# Reading a minibinder's interface, one side chain at a time

A tyrosine, with a broad ring for packing and a hydroxyl for hydrogen bonding, marks this largely helical site on H/ACA ribonucleoprotein complex subunit 2 from Hepatospora eriocheir. The binder facing it is a two-helix miniprotein of 64 residues.

Target sequence: MAFQSSYSKERQLLSPQNQQKLYELISQLKRSRNIKIGYNETTKSINKGTAILVVLADDCDPKCLTEAVACNCENVGKEYRYVSSKSALAKACNLSNNVISCAIFCEKEYDNSKIIQSLSKTLK

Starting binder sequence: DEIEEIKEILRRFFEILVDIIQQRIEEGGEGESPTTKRLIRLAQRMKRLLIYLNRLIRREKRQQ

Structure prediction before any mutation:
Amino acid sequence: MAFQSSYSKERQLLSPQNQQKLYELISQLKRSRNIKIGYNETTKSINKGTAILVVLADDCDPKCLTEAVACNCENVGKEYRYVSSKSALAKACNLSNNVISCAIFCEKEYDNSKIIQSLSKTLK
Amino acid sequence: DEIEEIKEILRRFFEILVDIIQQRIEEGGEGESPTTKRLIRLAQRMKRLLIYLNRLIRREKRQQ
Repeated sequence: MAFQSSYSKERQLLSPQNQQKLYELISQLKRSRNIKIGYNETTKSINKGTAILVVLADDCDPKCLTEAVACNCENVGKEYRYVSSKSALAKACNLSNNVISCAIFCEKEYDNSKIIQSLSKTLK
Repeated sequence: DEIEEIKEILRRFFEILVDIIQQRIEEGGEGESPTTKRLIRLAQRMKRLLIYLNRLIRREKRQQ
């Protein structure tokens, strides 16, 4: 029986290979200032409609923090994915403190297209 | 449609509750107070209820 997975399916946990590809992209997007980091900034980006993809750490404690973000994403139709480790996500963001959530965003329409293309290649 | 309205109310309350939990965690700095732990347990129960209501809504839509 695969039954943590009915909840995990809804959370869209990435394969280890795709997580690594996403971390590399996040590192790049952090340098270009296309990442909002943390629960509050992620939530603001979702509510403003600027988030393109939301990334959540599956090992967040308490889990209600990432569950609330996922719930918000589902309510407004925003794409989100889980990665396994908040420490690995922090490392991708070049931060020493754990990162439980982040939002890939773009305020300019042109850049939005290029980011979506990169994400499509990464999340396949 | 009454179930959808109830779900939306609970979703909004759930988000407010989690915002409060996050703020308490940031301000506490020392870890979870007993009150914060109780709020976390409440949030867990609310999430389970939201999942149930969403499944019920989806089941009813398929029947219609």

Nothing here is measured in a lab: the structures are computed, and each effect is judged by how a prediction model scores the interface.

The tyrosine is the target's Y39. Nearby, the target presents P62 in a loop and a helical stretch running from C64 to N75. The binder lays its first helix along this surface, with support from its second. Each design is made from, and compared with, the best one so far, called the reference. Substitutions are always in the binder.

## 1. F14->L

F14, in the first helix, rests against the target's A68 and C71. Can leucine stand in for it?

Prediction: The substitution is expected to impair binding severely, and the reference stays. The model finds no reliable way to dock this design. Leucine is hydrophobic too, but it probably cannot cover these small target residues as a flat ring does.

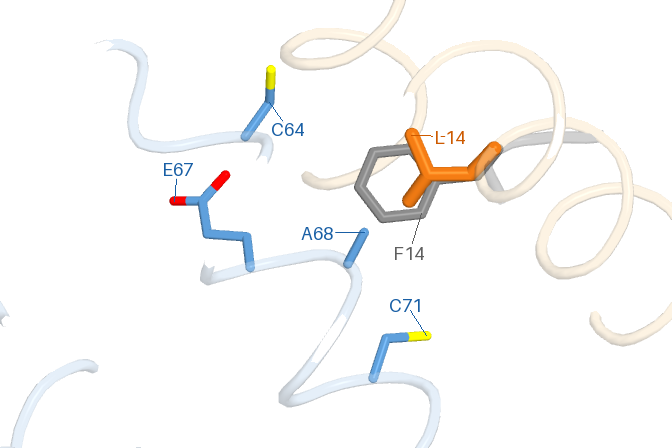
F14->L laid onto the reference pose near target C64, E67, A68 and C71, with the old side chain gray, the new one orange and target residues blue. Here and below, any dashes link polar atoms that lie close in one sampled model; only those that persist from model to model count as bonds in the text.

## 2. E15->K

The binder's E15, next along the helix, lies against the target's N72. What does reversing its charge do?

Prediction: This design is superior by the score and becomes the reference. K15 only grazes the target's Y39, T43 and N72, so contacts do not explain the gain. Shedding a negative charge here may be what helps.

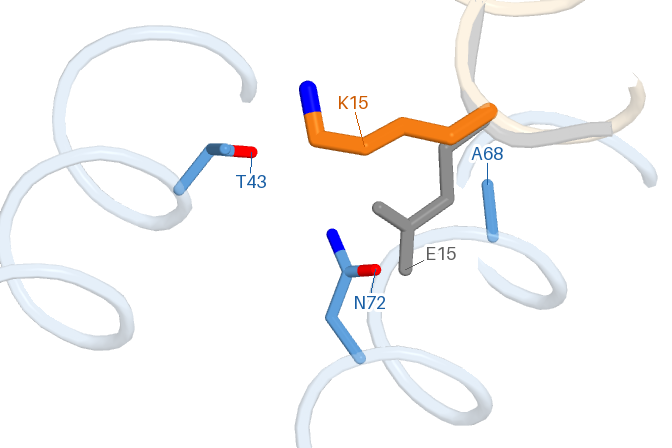
E15->K with target T43, A68 and N72.

## 3. D19->I

D19, in the first helix, forms a hydrogen bond with the target's Y39. Would a hydrophobic side chain suit the tyrosine?

Prediction: Modelled binding is greatly impaired, so D19 stays. No convincing pose emerges. Isoleucine cannot accept a hydrogen bond, which suggests that this part of Y39 needs a polar partner.

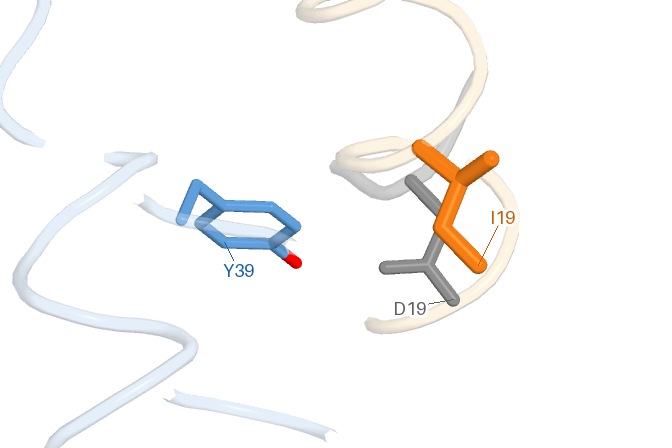
D19->I with target Y39.

## 4. F14->L

In the reference carrying K15, the binder's F14 sits against the target's E67 and A68. How does leucine fare in this setting?

Prediction: The design is far inferior by the score and is dropped. Again the model cannot place the binder with confidence, so the apparent need for the ring holds with either neighbor at position 15.

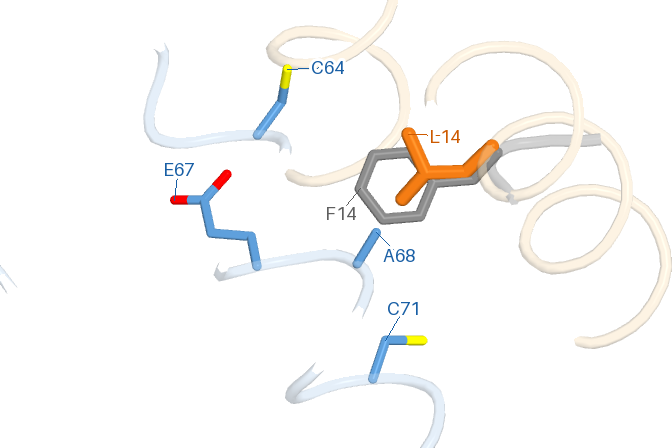
F14->L laid onto the reference pose near target C64, E67, A68 and C71.

## 5. N54->E

N54, in the second helix, brushes the target's Y7 and K9. Does an acid near that lysine make a difference?

Prediction: The score is essentially unchanged, and the reference keeps N54. E54 makes only faint contact with Y7 and forms no salt bridge with K9. The position seems too peripheral for the charge to count.

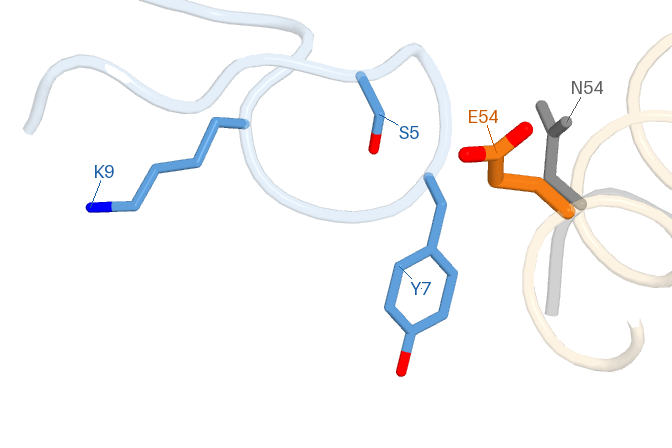
N54->E with target S5, Y7 and K9.

## 6. Q22->H

The binder's Q22, in the first helix, leans on the target's Y39. What happens when a ring replaces its amide?

Prediction: Histidine is predicted to improve binding, and this design is the new reference. H22 keeps the contact with Y39 and also reaches the target's L65. Its flat, partly polar ring plausibly fits against both the tyrosine and the leucine.

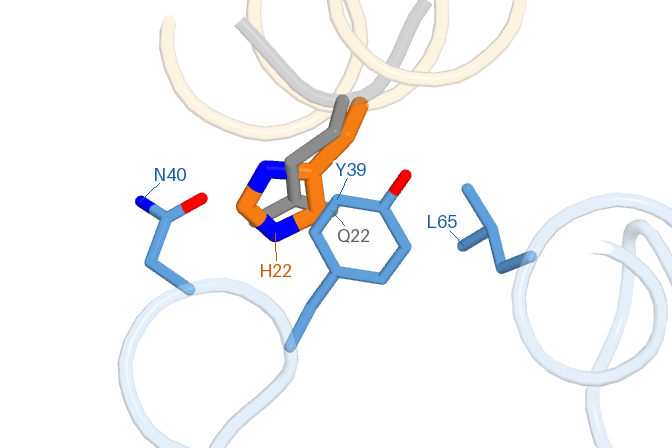
Q22->H with target Y39, N40 and L65.

## 7. L50->S/R55->Q

Both positions are in the second helix, where L50 skims the target's C71 and R55 has no stable target contact. How does the pair of substitutions fare?

Prediction: It is inferior by the score and is not kept. Neither new residue touches the target consistently. Serine might weaken the packing between the binder's helices, but the effect cannot be assigned to either substitution alone.

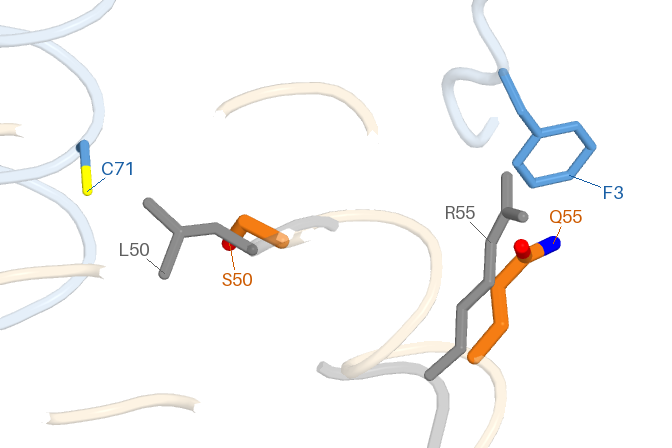
L50->S/R55->Q with target F3 and C71.

## 8. R11->F

R11, early in the first helix, lies across the target's C71 and N75. Can an aromatic ring do that job?

Prediction: Binding is predicted to be impaired, so R11 remains. Yet F11 touches the target's F3, C71, N72 and N75, and the binder's L50 now meets F3 as well. Extra contact need not mean a better fit: a nonpolar ring is probably a poor match for the asparagine amides.

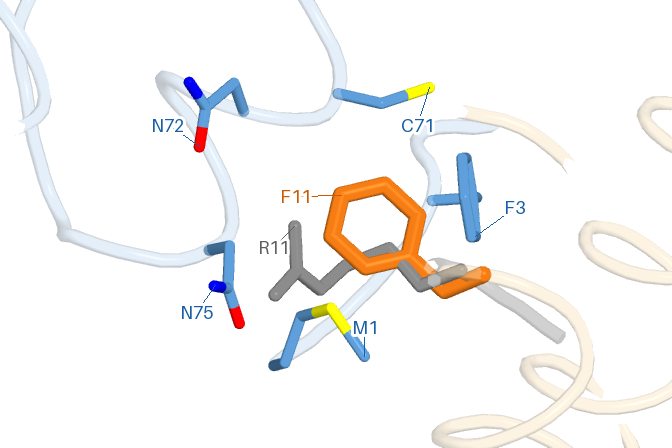
R11->F with target M1, F3, C71, N72 and N75.

## 9. E8->G/I51->V

The binder's E8, in the first helix, just reaches the target's N75, while I51, in the second, rests on the target's Y7. What follows from shrinking both?

Prediction: The design scores about level with the reference, which stands. G8 has no lasting target contact, and V51 still meets Y7. Unless the effects cancel, neither the acid nor the extra methyl group contributes much.

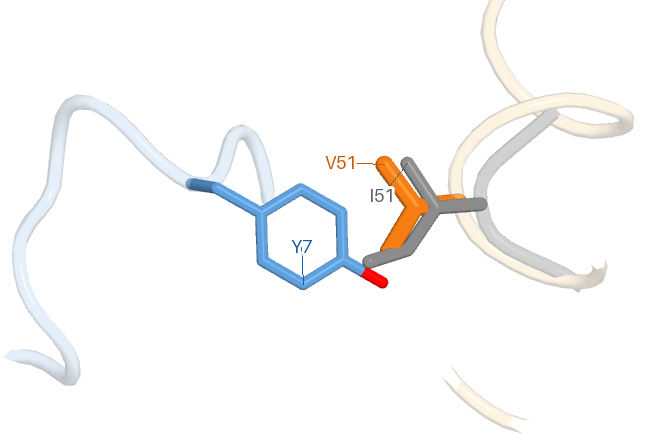
I51->V with target Y7.

## 10. F14->S

The binder's F14 now covers the target's E67, A68 and C71. Is there a place here for a small polar residue?

Prediction: Serine is expected to impair binding sharply and is discarded. S14 has no stable hold on the target, and the binder shifts. Its R11 loses its packing against C71 and N75, and its V18 loses C64. Together with the leucine designs, this suggests that the ring helps seat the whole helix.

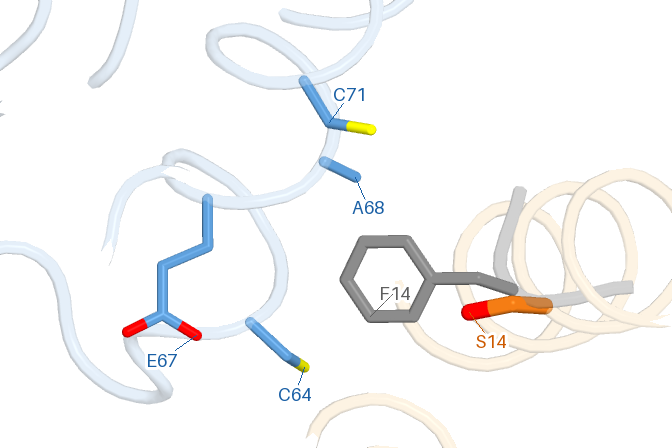
F14->S with target C64, E67, A68 and C71.

## 11. K15->Q/R55->K

The binder's K15 now lies against the target's T43, while R55 has no regular partner on the target. What comes of a neutral amide at 15 and a different base at 55?

Prediction: The pair is superior by the score, and both substitutions enter the reference. Q15 nestles against the target's A68 and hydrogen-bonds to its backbone, while K55 makes no lasting target contact. The new bond is a plausible cause, since glutamine can donate it without bringing in a charge, but no design separates the two substitutions.

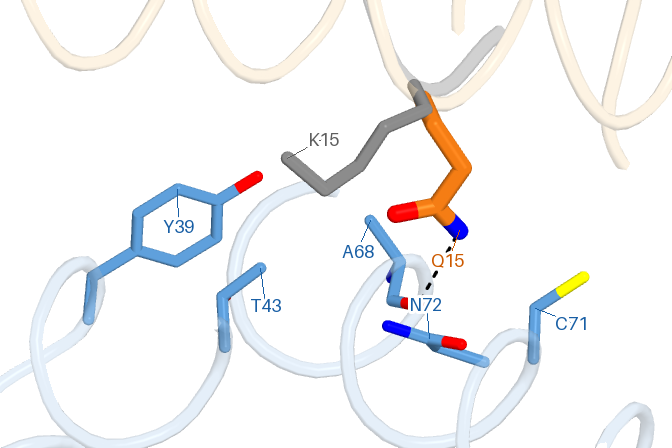
K15->Q with target Y39, T43, A68, C71 and N72.

## 12. R11->F

With Q15 in place, the binder's R11 rests on the target's C71 and N75 and hydrogen-bonds to N75. How does phenylalanine compare now?

Prediction: It is again inferior by the score, leaving the reference as it is. F11 contacts C71, N72 and N75 but cannot form the hydrogen bond, in keeping with a preference for a polar tip here.

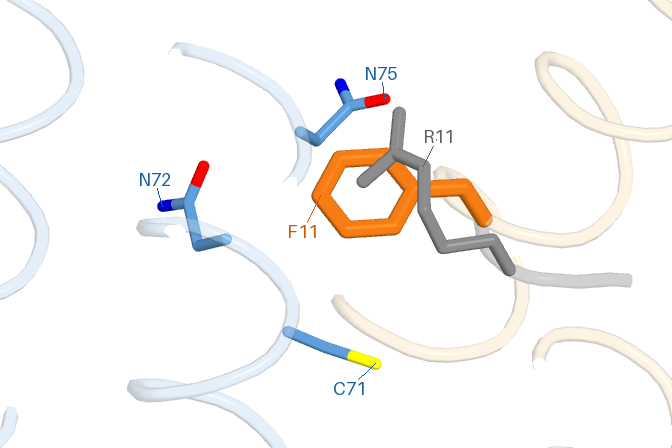
R11->F with target C71, N72 and N75.

## 13. K47->F

K47, in the second helix, makes only glancing contact with the target's E67. What does a large hydrophobic side chain do here?

Prediction: Computed binding is much the same, and K47 is retained. F47 meets the target's M1, F3 and E67, and the binder's R58 picks up the target's S5. Most of these contacts involve the target's N-terminal end, which may be too mobile to offer much grip.

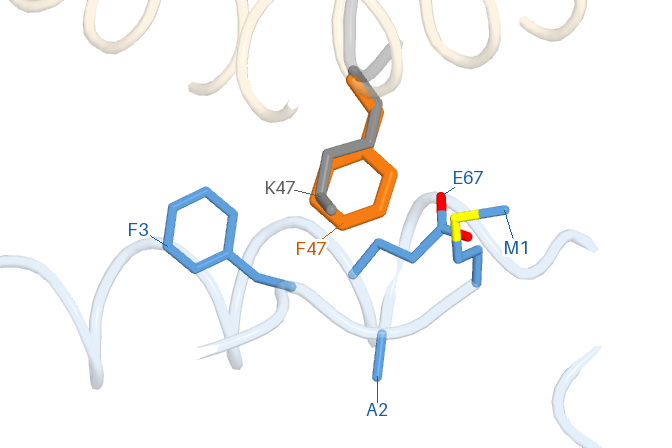
K47->F with target M1, A2, F3 and E67.

## 14. V18->F

V18, midway along the first helix, sits among the target's Y39, C64, L65 and A68. How does this hydrophobic pocket respond to a larger occupant?

Prediction: The design is far inferior by the score, and V18 stays. The model yields no trustworthy pose. Valine probably fills the space already, so a ring would push the surfaces apart.

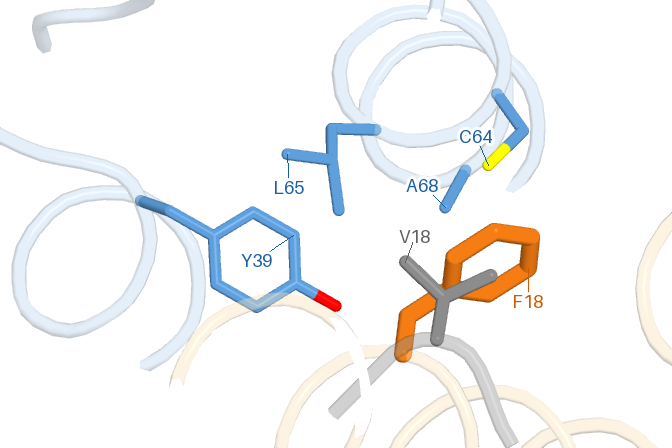
V18->F with target Y39, C64, L65 and A68.

## 15. Q44->N

Q44, in the second helix, has no persistent contact with the target. Does shortening it by one carbon matter?

Prediction: The score hardly moves, and the reference is unchanged. N44 lightly touches the target's C64 and E67, apparently too loosely to count.

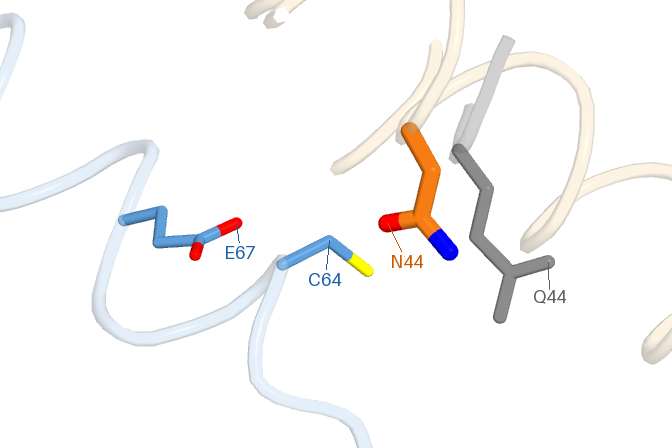
Q44->N with target C64 and E67.

## 16. R11->K

The binder's R11 spans the target's C71 and N75, with a hydrogen bond to the latter. Is lysine, with the same charge, equivalent?

Prediction: Lysine is predicted to impair binding and is not adopted. K11 keeps the C71 contact and the hydrogen bond but no longer packs against N75. The pose moves, with the binder's F14 leaving C71 and its I51 meeting the target's F3. Arginine's broad guanidinium group seems to combine packing and polarity in a way that neither lysine nor phenylalanine does.

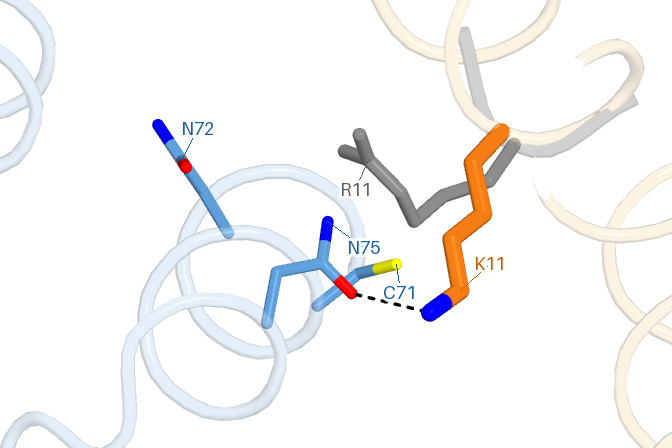
R11->K with target C71, N72 and N75.

## The resulting binder

The best overall is design 11, which differs from the start by E15->Q/Q22->H/R55->K. It is far superior to the start by the score, and its interface is predicted with confidence.

Final binder sequence: DEIEEIKEILRRFFQILVDIIHQRIEEGGEGESPTTKRLIRLAQRMKRLLIYLNKLIRREKRQQ

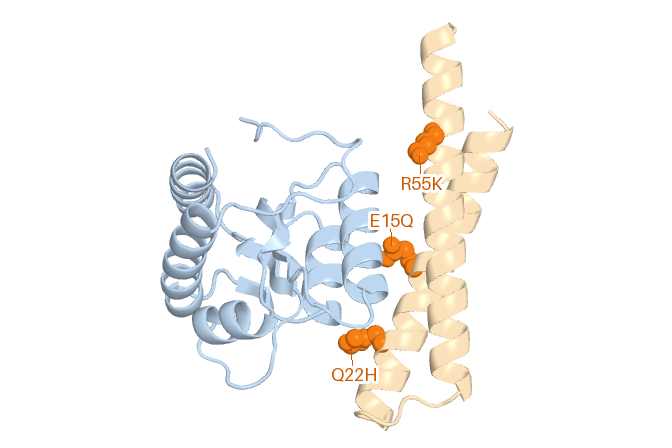
The final complex, with the target pale blue, the binder pale orange and side chains that differ from the start as orange spheres.

## What this target wants

The predictions favor an interface carried mainly by the binder's first helix. At its center, they call for an aromatic ring at 14 over the target's E67, A68 and C71, and a compact hydrophobic residue at 18 among Y39, C64, L65 and A68. The binder's I21, I25, I40 and A43 add nonpolar contact around the target's P62 and C64, though none is varied here.

Around that center, the favored side chains are polar: arginine at 11 for the target's C71 and N75, aspartate at 19 to bond with Y39, and histidine at 22 against Y39 and L65. Glutamine at 15, bonding to the A68 backbone, also looks favorable, although it appears only together with K55.

The predictions argue most strongly against removing the ring at 14, crowding position 18 or making 19 hydrophobic. They also disfavor phenylalanine or lysine at 11 and the L50->S/R55->Q pair. The substitutions tried at 8, 44, 47, 51 and 54 bring little change, even where they add contact with the target.